# Minibinder variants against a Clostridiaceae helix-turn-helix protein

The target is a helix-turn-helix domain-containing protein from Clostridiaceae.

Target sequence: MNSSSEPLLYTVSEVATILKINKNSVYLLLKKGLLKGLKLGSMKIPRKELIEFIEDNTGKDLTDLDDIKDLTF

Starting binder sequence: SNEKVKELIDILEFMKDDDDLTSTEINQLLDDFFQNHVADLPNADAVQEVVDRLKQQFAVFIQQTDAGDKRAAKRAIRAEMRELARLLA

This is the structural model for those sequences.
Amino acid sequence: MNSSSEPLLYTVSEVATILKINKNSVYLLLKKGLLKGLKLGSMKIPRKELIEFIEDNTGKDLTDLDDIKDLTF
Amino acid sequence: SNEKVKELIDILEFMKDDDDLTSTEINQLLDDFFQNHVADLPNADAVQEVVDRLKQQFAVFIQQTDAGDKRAAKRAIRAEMRELARLLA
């Protein structure tokens, strides 16, 4: 299922699709600095930064970006 | 509340940098904000006028292909965002 190549940069819409969240949530992640973008004409998210976001936040509950907690069961 | 206004302004700032923005997305955001946080305020009519102008300016922004025209549209959007923040302060 994986493609033979992946883009180096994603748009906000692509990140929302990849993370399975709405675009407003992506905007808030960028605002809070949890996801790092770069502005190249428009907002782009490097693939490396998206991967690091997932790795850095695995095991966390990000429901409230002002009160991030460890994921509990 | 002031926190919801700040959140709205933050989202609008990123929307004007979104290549894939649609008019449906911005119109729905602004209408939902107005209904949930503004409609019962004494100054709701003045805020509605700013919301309408924001919708118009974002529609212009979405349709532009020239970088200079996009920058001009962004300046108009920022002016309306400042007025919105002032009315809701």
């Amino acid at each position: 299922m994986n493609s033979s190549s992946e883009p180096l940069l994603y748009t906000v819409s692509e990140v929302a699709t990849i993370l399975k969240i709405n675009k407003n949530s992506v905007y808030l992640l960028l605002k809070k600095g949890l996801l790092k973008g770069l502005k190249l004409g428009s907002m782009k998210i490097p693939r490396k930064e998206l991967i690091e976001f997932i790795e850095d936040n695995t095991g966390k509950d990000l429901t409230d970006l002002d009160d991030i907690k460890d994921l509990t069961f | 509340s002031n926190e919801k206004v700040k959140e709205l302004i933050d989202i609008l700032e990123f929307m004007k940098d979104d290549d894939d923005l649609t008019s449906t997305e911005i119109n729905q955001l602004l209408d939902d904000f107005f209904q949930n946080h503004v409609a019962d305020l004494p100054n709701a009519d003045a805020v509605q006028e700013v919301v309408d102008r924001l919708k118009q300016q974002f529609a212009v922004f979405i349709q532009q292909t020239d970088a200079g025209d996009k920058r001009a549209a962004k300046r108009a959007i920022r002016a309306e965002m400042r007025e919105l923040a002032r009315l809701l302060a």

All structures and binding effects described here are computational predictions, not experimental measurements.

## 1. Binder positions 20 and 21

The first variant changes D to R at position 20 and L to H at position 21, both in a binder loop. D20 hydrogen-bonds to target T11 and rests against S13, while L21 only grazes target K23.

Predicted binding is weaker than for the starting design, which remains the baseline. The variant has no reliably modelled pose. A long, positive arginine may be a poor substitute for a short hydrogen-bond acceptor, although the histidine could also be responsible.

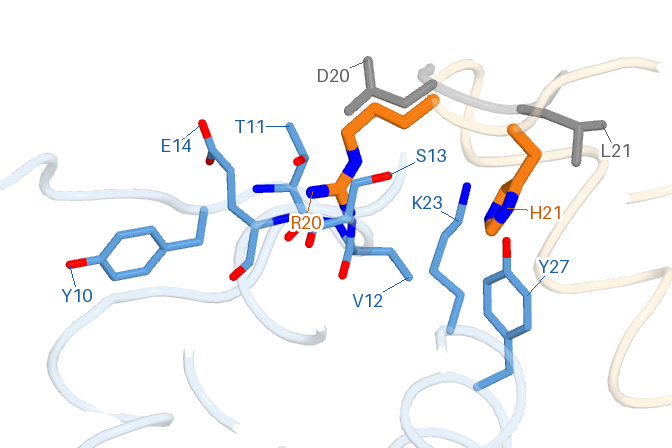
D to R at position 20 and L to H at position 21, overlaid on the baseline pose near target T11, S13 and K23, with old side chains gray, new ones orange and target residues blue. These views use one predicted model apiece and draw its polar contacts as dashes; a bond that most other predictions lack is treated as absent in the text.

## 2. Binder positions 20 and 74

Here the mutations are D to L at position 20 and K to D at position 74. D20 contacts target T11 and S13, and K74, in the binder's fourth helix, lies near the like-charged target K39.

The pair is predicted to be harmful and is dropped. Its placement on the target is uncertain. Leucine cannot make a side-chain hydrogen bond, which may outweigh any relief of repulsion at position 74.

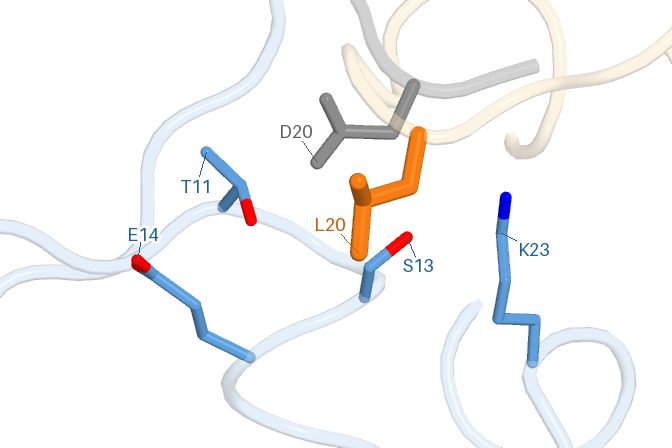
D to L at position 20, overlaid on the baseline pose near target T11, S13, E14 and K23.

## 3. Binder positions 10 and 17

Two acids in the first helix change: D to E at position 10 and D to I at position 17. D10 forms a salt bridge with target K31. D17 forms one with target K39 and shares a backbone hydrogen bond with M43.

These mutations are expected to hurt, and the baseline stands. No dependable pose emerges, but isoleucine cannot pair with K39, and the longer glutamate may meet K31 less well.

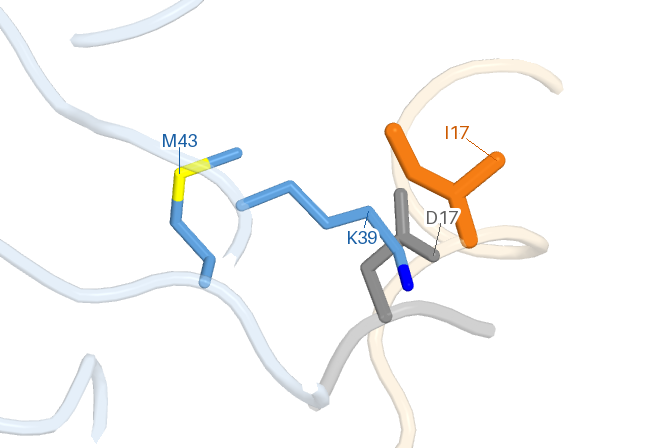
D to I at position 17, with target K39 and M43.

## 4. Binder positions 11 and 18

This variant combines I to T at position 11 with D to M at position 18. I11, in the first helix, lies against target N24 and Y27. The loop residue D18 makes a salt bridge with target K23 and a hydrogen bond to Y27.

Predicted binding is weaker, so neither mutation is kept. The modelled complex is too uncertain to interpret. Both changes could plausibly cost something, since threonine offers less nonpolar surface and methionine lacks the carboxylate.

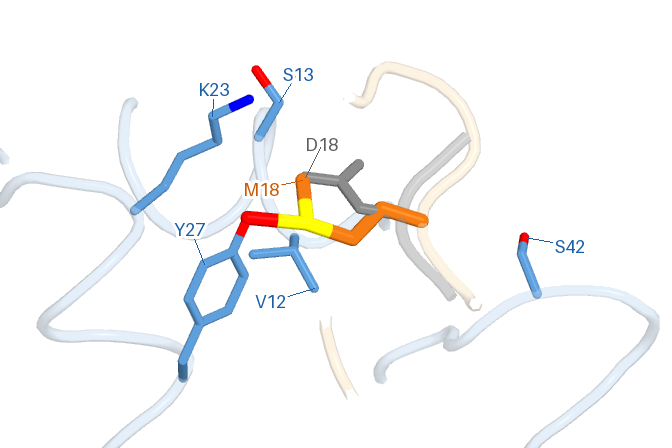
D to M at position 18, with target V12, S13, K23, Y27 and S42.

## 5. Binder positions 15 and 25

The mutations are M to Q at position 15 and E to D at position 25. M15, in the first helix, touches target Y27, and E25, in the second, pairs with target K23.

Predicted binding is much stronger, and this variant becomes the baseline. Q15 stays against Y27 and adds a hydrogen bond to target N24. D25 keeps the K23 salt bridge and gains a backbone-mediated hydrogen bond to N24. Elsewhere, binder K4 and E7 form salt bridges with target D66 and K32, respectively, although K4 also nears K32. Binder F14 loses target L30 and K31, and D17 loses its backbone bond to M43. Better polar pairing around N24 may explain the gain, but neither mutation can be credited alone.

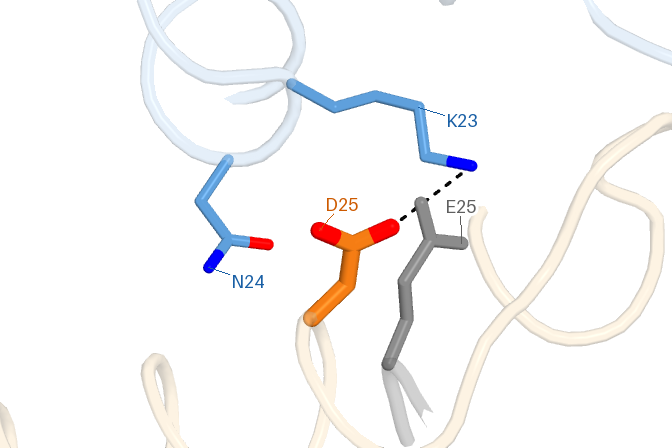
E to D at position 25, with target K23 and N24.

## 6. Binder positions 15 and 25 again

The same sites now change from Q to R at position 15 and from D to F at position 25. In the baseline, Q15 contacts target N24 and Y27, and D25 contacts K23 and N24.

The combination is predicted to be very harmful and is discarded. No trustworthy pose is found. Adding a positive charge and removing a negative one near target K23 is probably unfavorable, and both new side chains are bulkier.

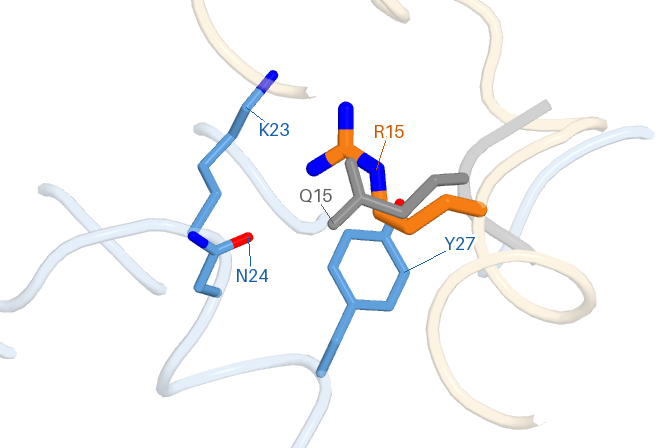
Q to R at position 15, with target K23, N24 and Y27.

## 7. Binder positions 14 and 19

This variant carries F to H at position 14 and D to E at position 19. F14, in the first helix, sits against target Y27, K39 and M43. The loop residue D19 hydrogen-bonds to target S42 and pairs with K44.

Predicted binding is far weaker, leaving the baseline in place. The binder's position is unresolved. A smaller, more polar ring may suit the largely nonpolar surface around position 14 poorly, though the longer acid at 19 could contribute.

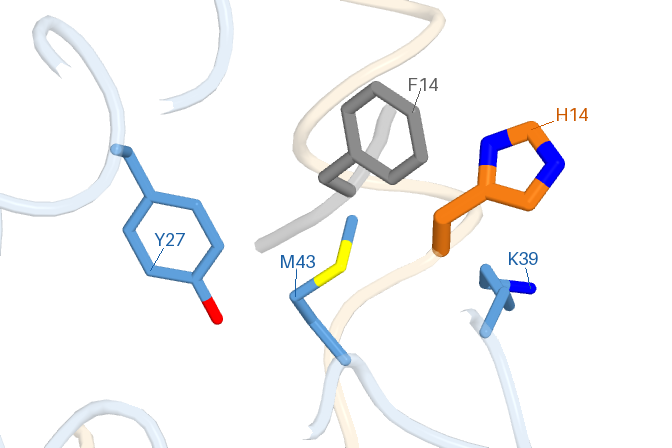
F to H at position 14, overlaid on the baseline pose near target Y27, K39 and M43.

## 8. Binder positions 9 and 14

The first helix receives I to L at position 9 and F to W at position 14. I9 has no persistent target contact, whereas F14 touches target Y27, K39 and M43.

This pair is expected to help greatly and is carried forward. W14 keeps those partners and also reaches target L30 and K31, while L9 stays off the interface. Binder K6 now lies near the like-charged K31, and D18 packs less against target K23. The larger indole probably covers the nonpolar patch more fully, although an indirect effect of L9 cannot be excluded.

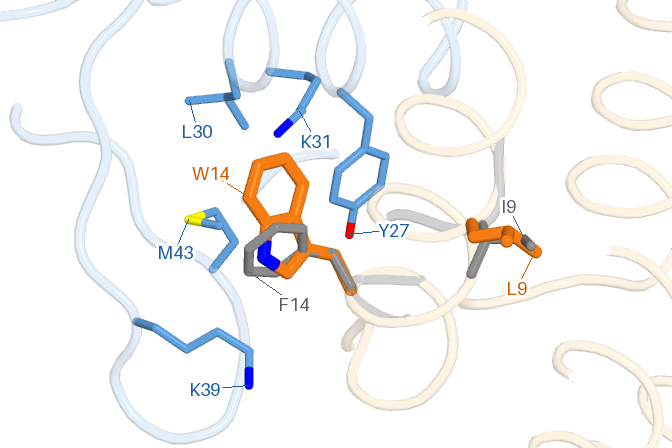
F to W at position 14 and I to L at position 9, with target Y27, L30, K31, K39 and M43.

## 9. Binder positions 11 and 36

Next come I to V at position 11 and N to K at position 36. I11 now rests on target Y27, L28 and K31. N36, in the second helix, has no lasting contact with the target.

The variant is predicted to be harmless but offers no clear gain, so it is not adopted. V11 keeps Y27 and K31 but no longer reaches L28, and K36 remains away from the target. A slightly smaller branched side chain appears to be tolerated at position 11.

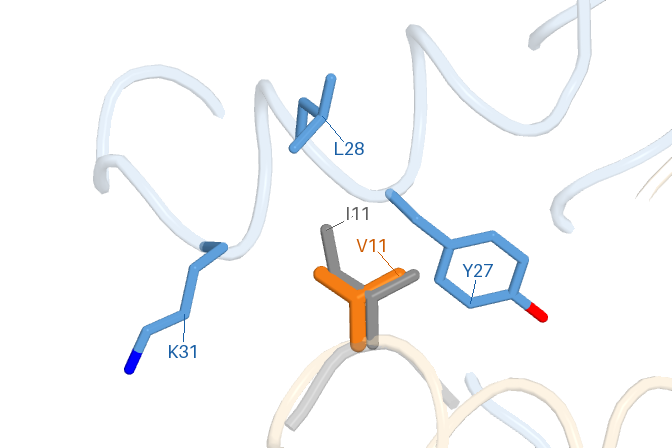
I to V at position 11, with target Y27, L28 and K31.

## 10. Binder positions 11 and 15

The changes are I to L at position 11 and Q to N at position 15. I11 touches target Y27, L28 and K31, while Q15 hydrogen-bonds to N24 and lies against Y27.

Predicted binding is weaker, and the baseline is retained. L11 keeps Y27 and L28 but loses K31. N15 preserves the contacts of glutamine, and binder D18 regains packing on target K23. Leucine's different branching or asparagine's shorter reach may worsen the fit, but the contacts do not settle which.

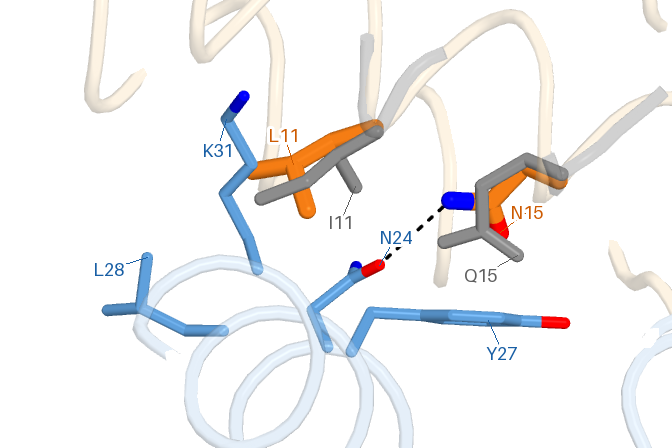
I to L at position 11 and Q to N at position 15, with target N24, Y27, L28 and K31.

## 11. Binder positions 4 and 20

This variant introduces K to H at position 4 and D to Y at position 20. K4, early in the first helix, pairs with target D66 and sits near K32. D20 hydrogen-bonds to target S13 and, through a backbone interaction, to K23.

Together they are expected to hurt badly, and both are set aside. With no reliable pose, the cause is uncertain. A mostly neutral histidine would weaken the D66 pairing, and tyrosine may crowd the loop.

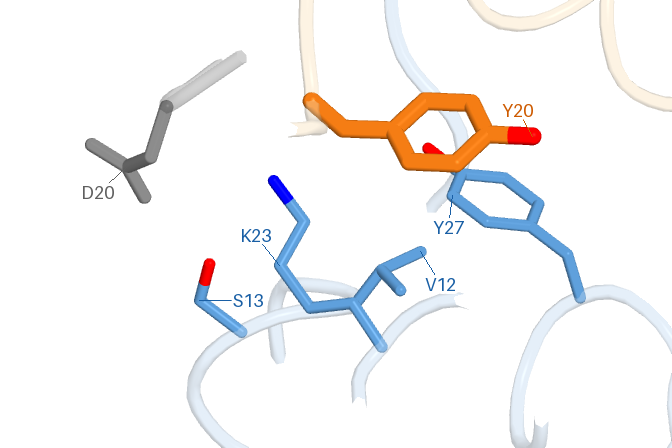
D to Y at position 20, overlaid on the baseline pose near target V12, S13, K23 and Y27.

## 12. Binder positions 20 and 29

The mutations are D to N at position 20 and L to N at position 29. D20 bonds to target S13 and K23, and L29, in the second helix, touches target N24.

Predicted binding is essentially unchanged, as is the baseline. N20 keeps the backbone-mediated bond to K23 but loses the bond to S13, and N29 still meets N24. Since variants with arginine, leucine or tyrosine at 20 all fare worse, small size and polarity may matter more there than negative charge.

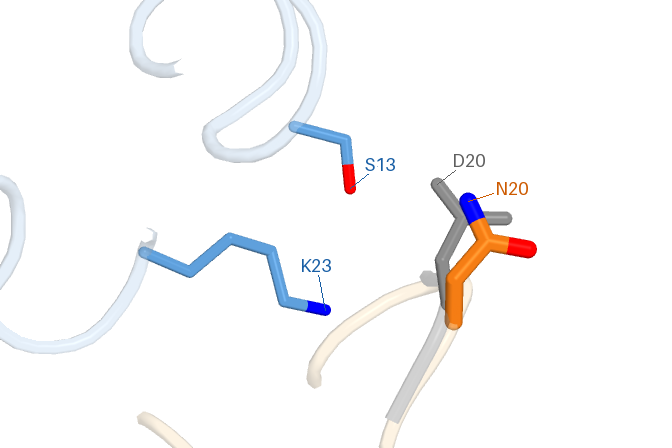
D to N at position 20, with target S13 and K23.

## 13. Binder positions 10 and 18

Here D to E at position 10 accompanies D to N at position 18. D10 pairs with target K31, while D18 pairs with K23 and hydrogen-bonds to Y27.

Predicted binding is much weaker, and the variant is not kept. Its pose cannot be assigned with confidence. Asparagine preserves the shape of D18 but not its charge, suggesting that the K23 salt bridge matters. However, E10 also appears in the weaker variant 3 and may be responsible.

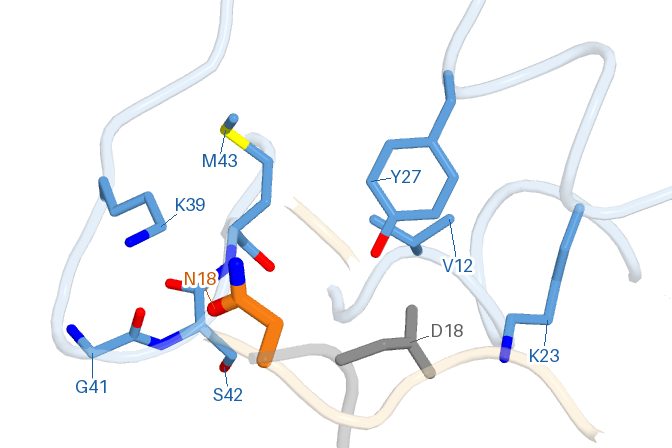
D to N at position 18, overlaid on the baseline pose near target residues including K23, Y27 and S42.

## 14. Binder positions 16 and 36

This variant pairs K to L at position 16, in the first helix, with N to K at position 36, in the second. Neither original residue consistently touches the target.

The mutations are predicted to be helpful, and both enter the baseline. Neither new residue contacts the target, and binder D19 loses its bonds to target S42 and K44, so the contacts do not explain the gain. K36 also appears in the neutral variant 9, which hints at a role for L16 without isolating it. Leucine might stabilize the helix or remove a positive charge near a lysine-rich surface.

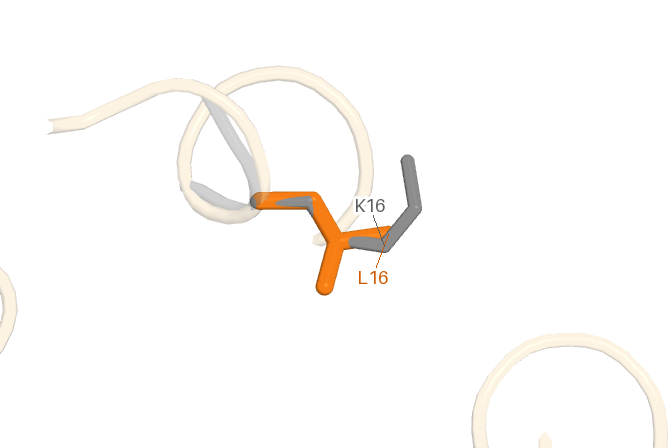
K to L at position 16, with no target residue close enough to be drawn.

## 15. Binder positions 7 and 11

The first helix changes from E to P at position 7 and from I to F at position 11. E7 lies against target L28 and K31 and pairs with K32. I11 touches target Y27, L28 and K31.

The variant is predicted to be highly harmful and is dropped. P7 makes no lasting contact, and F11 loses Y27. Binder K4 leaves target D66, and D10 stops packing against K31. Binder D18 and D19 recover some earlier contacts, evidently without compensating. Proline removes a salt bridge and probably distorts the helix, while phenylalanine may be too large for its site.

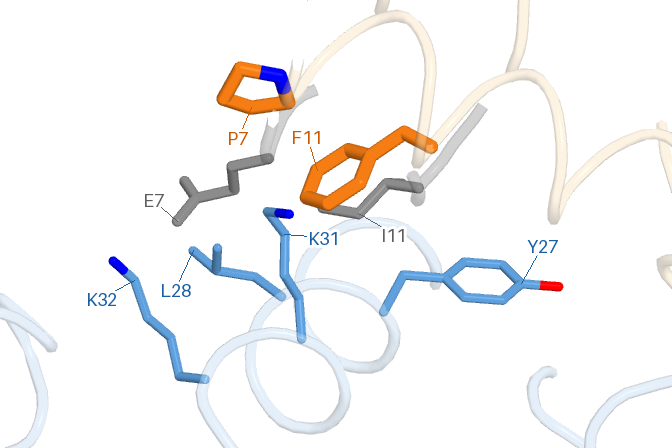
I to F at position 11 and E to P at position 7, with target Y27, L28, K31 and K32.

## 16. Binder positions 29 and 58

The mutations are L to F at position 29 and F to W at position 58. L29 touches target N24, and F58, in the third helix, has no stable target contact.

These changes are expected neither to help nor to hurt, and the baseline stays. F29 still meets N24, and W58 remains off the interface. Binder D18 gains packing on target K23, while E7 loses L28 and D20 loses S13. Position 29 appears permissive, accommodating leucine, asparagine or phenylalanine.

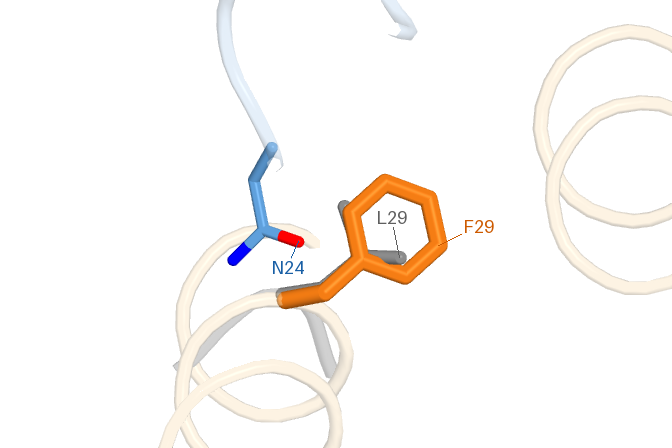
L to F at position 29, with target N24.

## Final design and target preferences

The best design is variant 14, with a confidently modelled interface and much stronger predicted binding than the start. It carries L9, W14, Q15, L16, D25 and K36.

Final binder sequence: SNEKVKELLDILEWQLDDDDLTSTDINQLLDDFFQKHVADLPNADAVQEVVDRLKQQFAVFIQQTDAGDKRAAKRAIRAEMRELARLLA

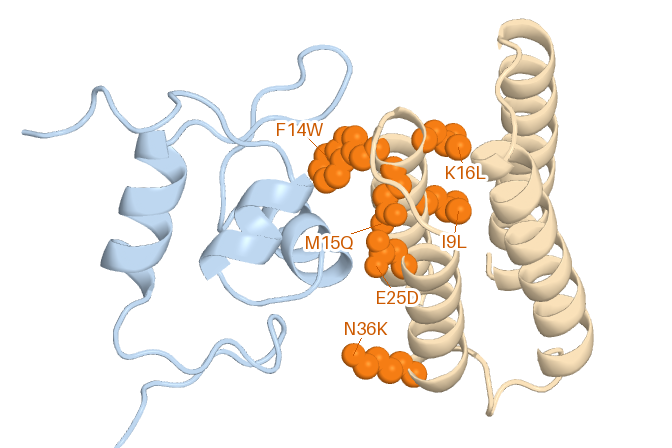
The final complex, with the target pale blue, the binder pale orange and side chains that differ from the start as orange spheres.

The predictions favor a binder helix with a nonpolar center and polar, mostly acidic edges. At the center, they favor a large aromatic at position 14, with tryptophan spanning target Y27, L30, K31, K39 and M43, and isoleucine or valine at position 11. Glutamine at 15 and aspartate at 25 are favored together, both engaging target N24.

Around this core, binder E7, D10, D17 and D18 pair with target K32, K31, K39 and K23, respectively, and binder K4 pairs with target D66. Position 20 appears to suit a small polar residue, whereas position 29 tolerates varied side chains.

Because every variant carries two mutations, individual preferences remain inferences. On that basis, the predictions argue against removing the lysine-facing acids, lengthening D10, adding positive charge near target K23, placing bulky residues at position 20, using histidine at 14, or putting proline in the first helix.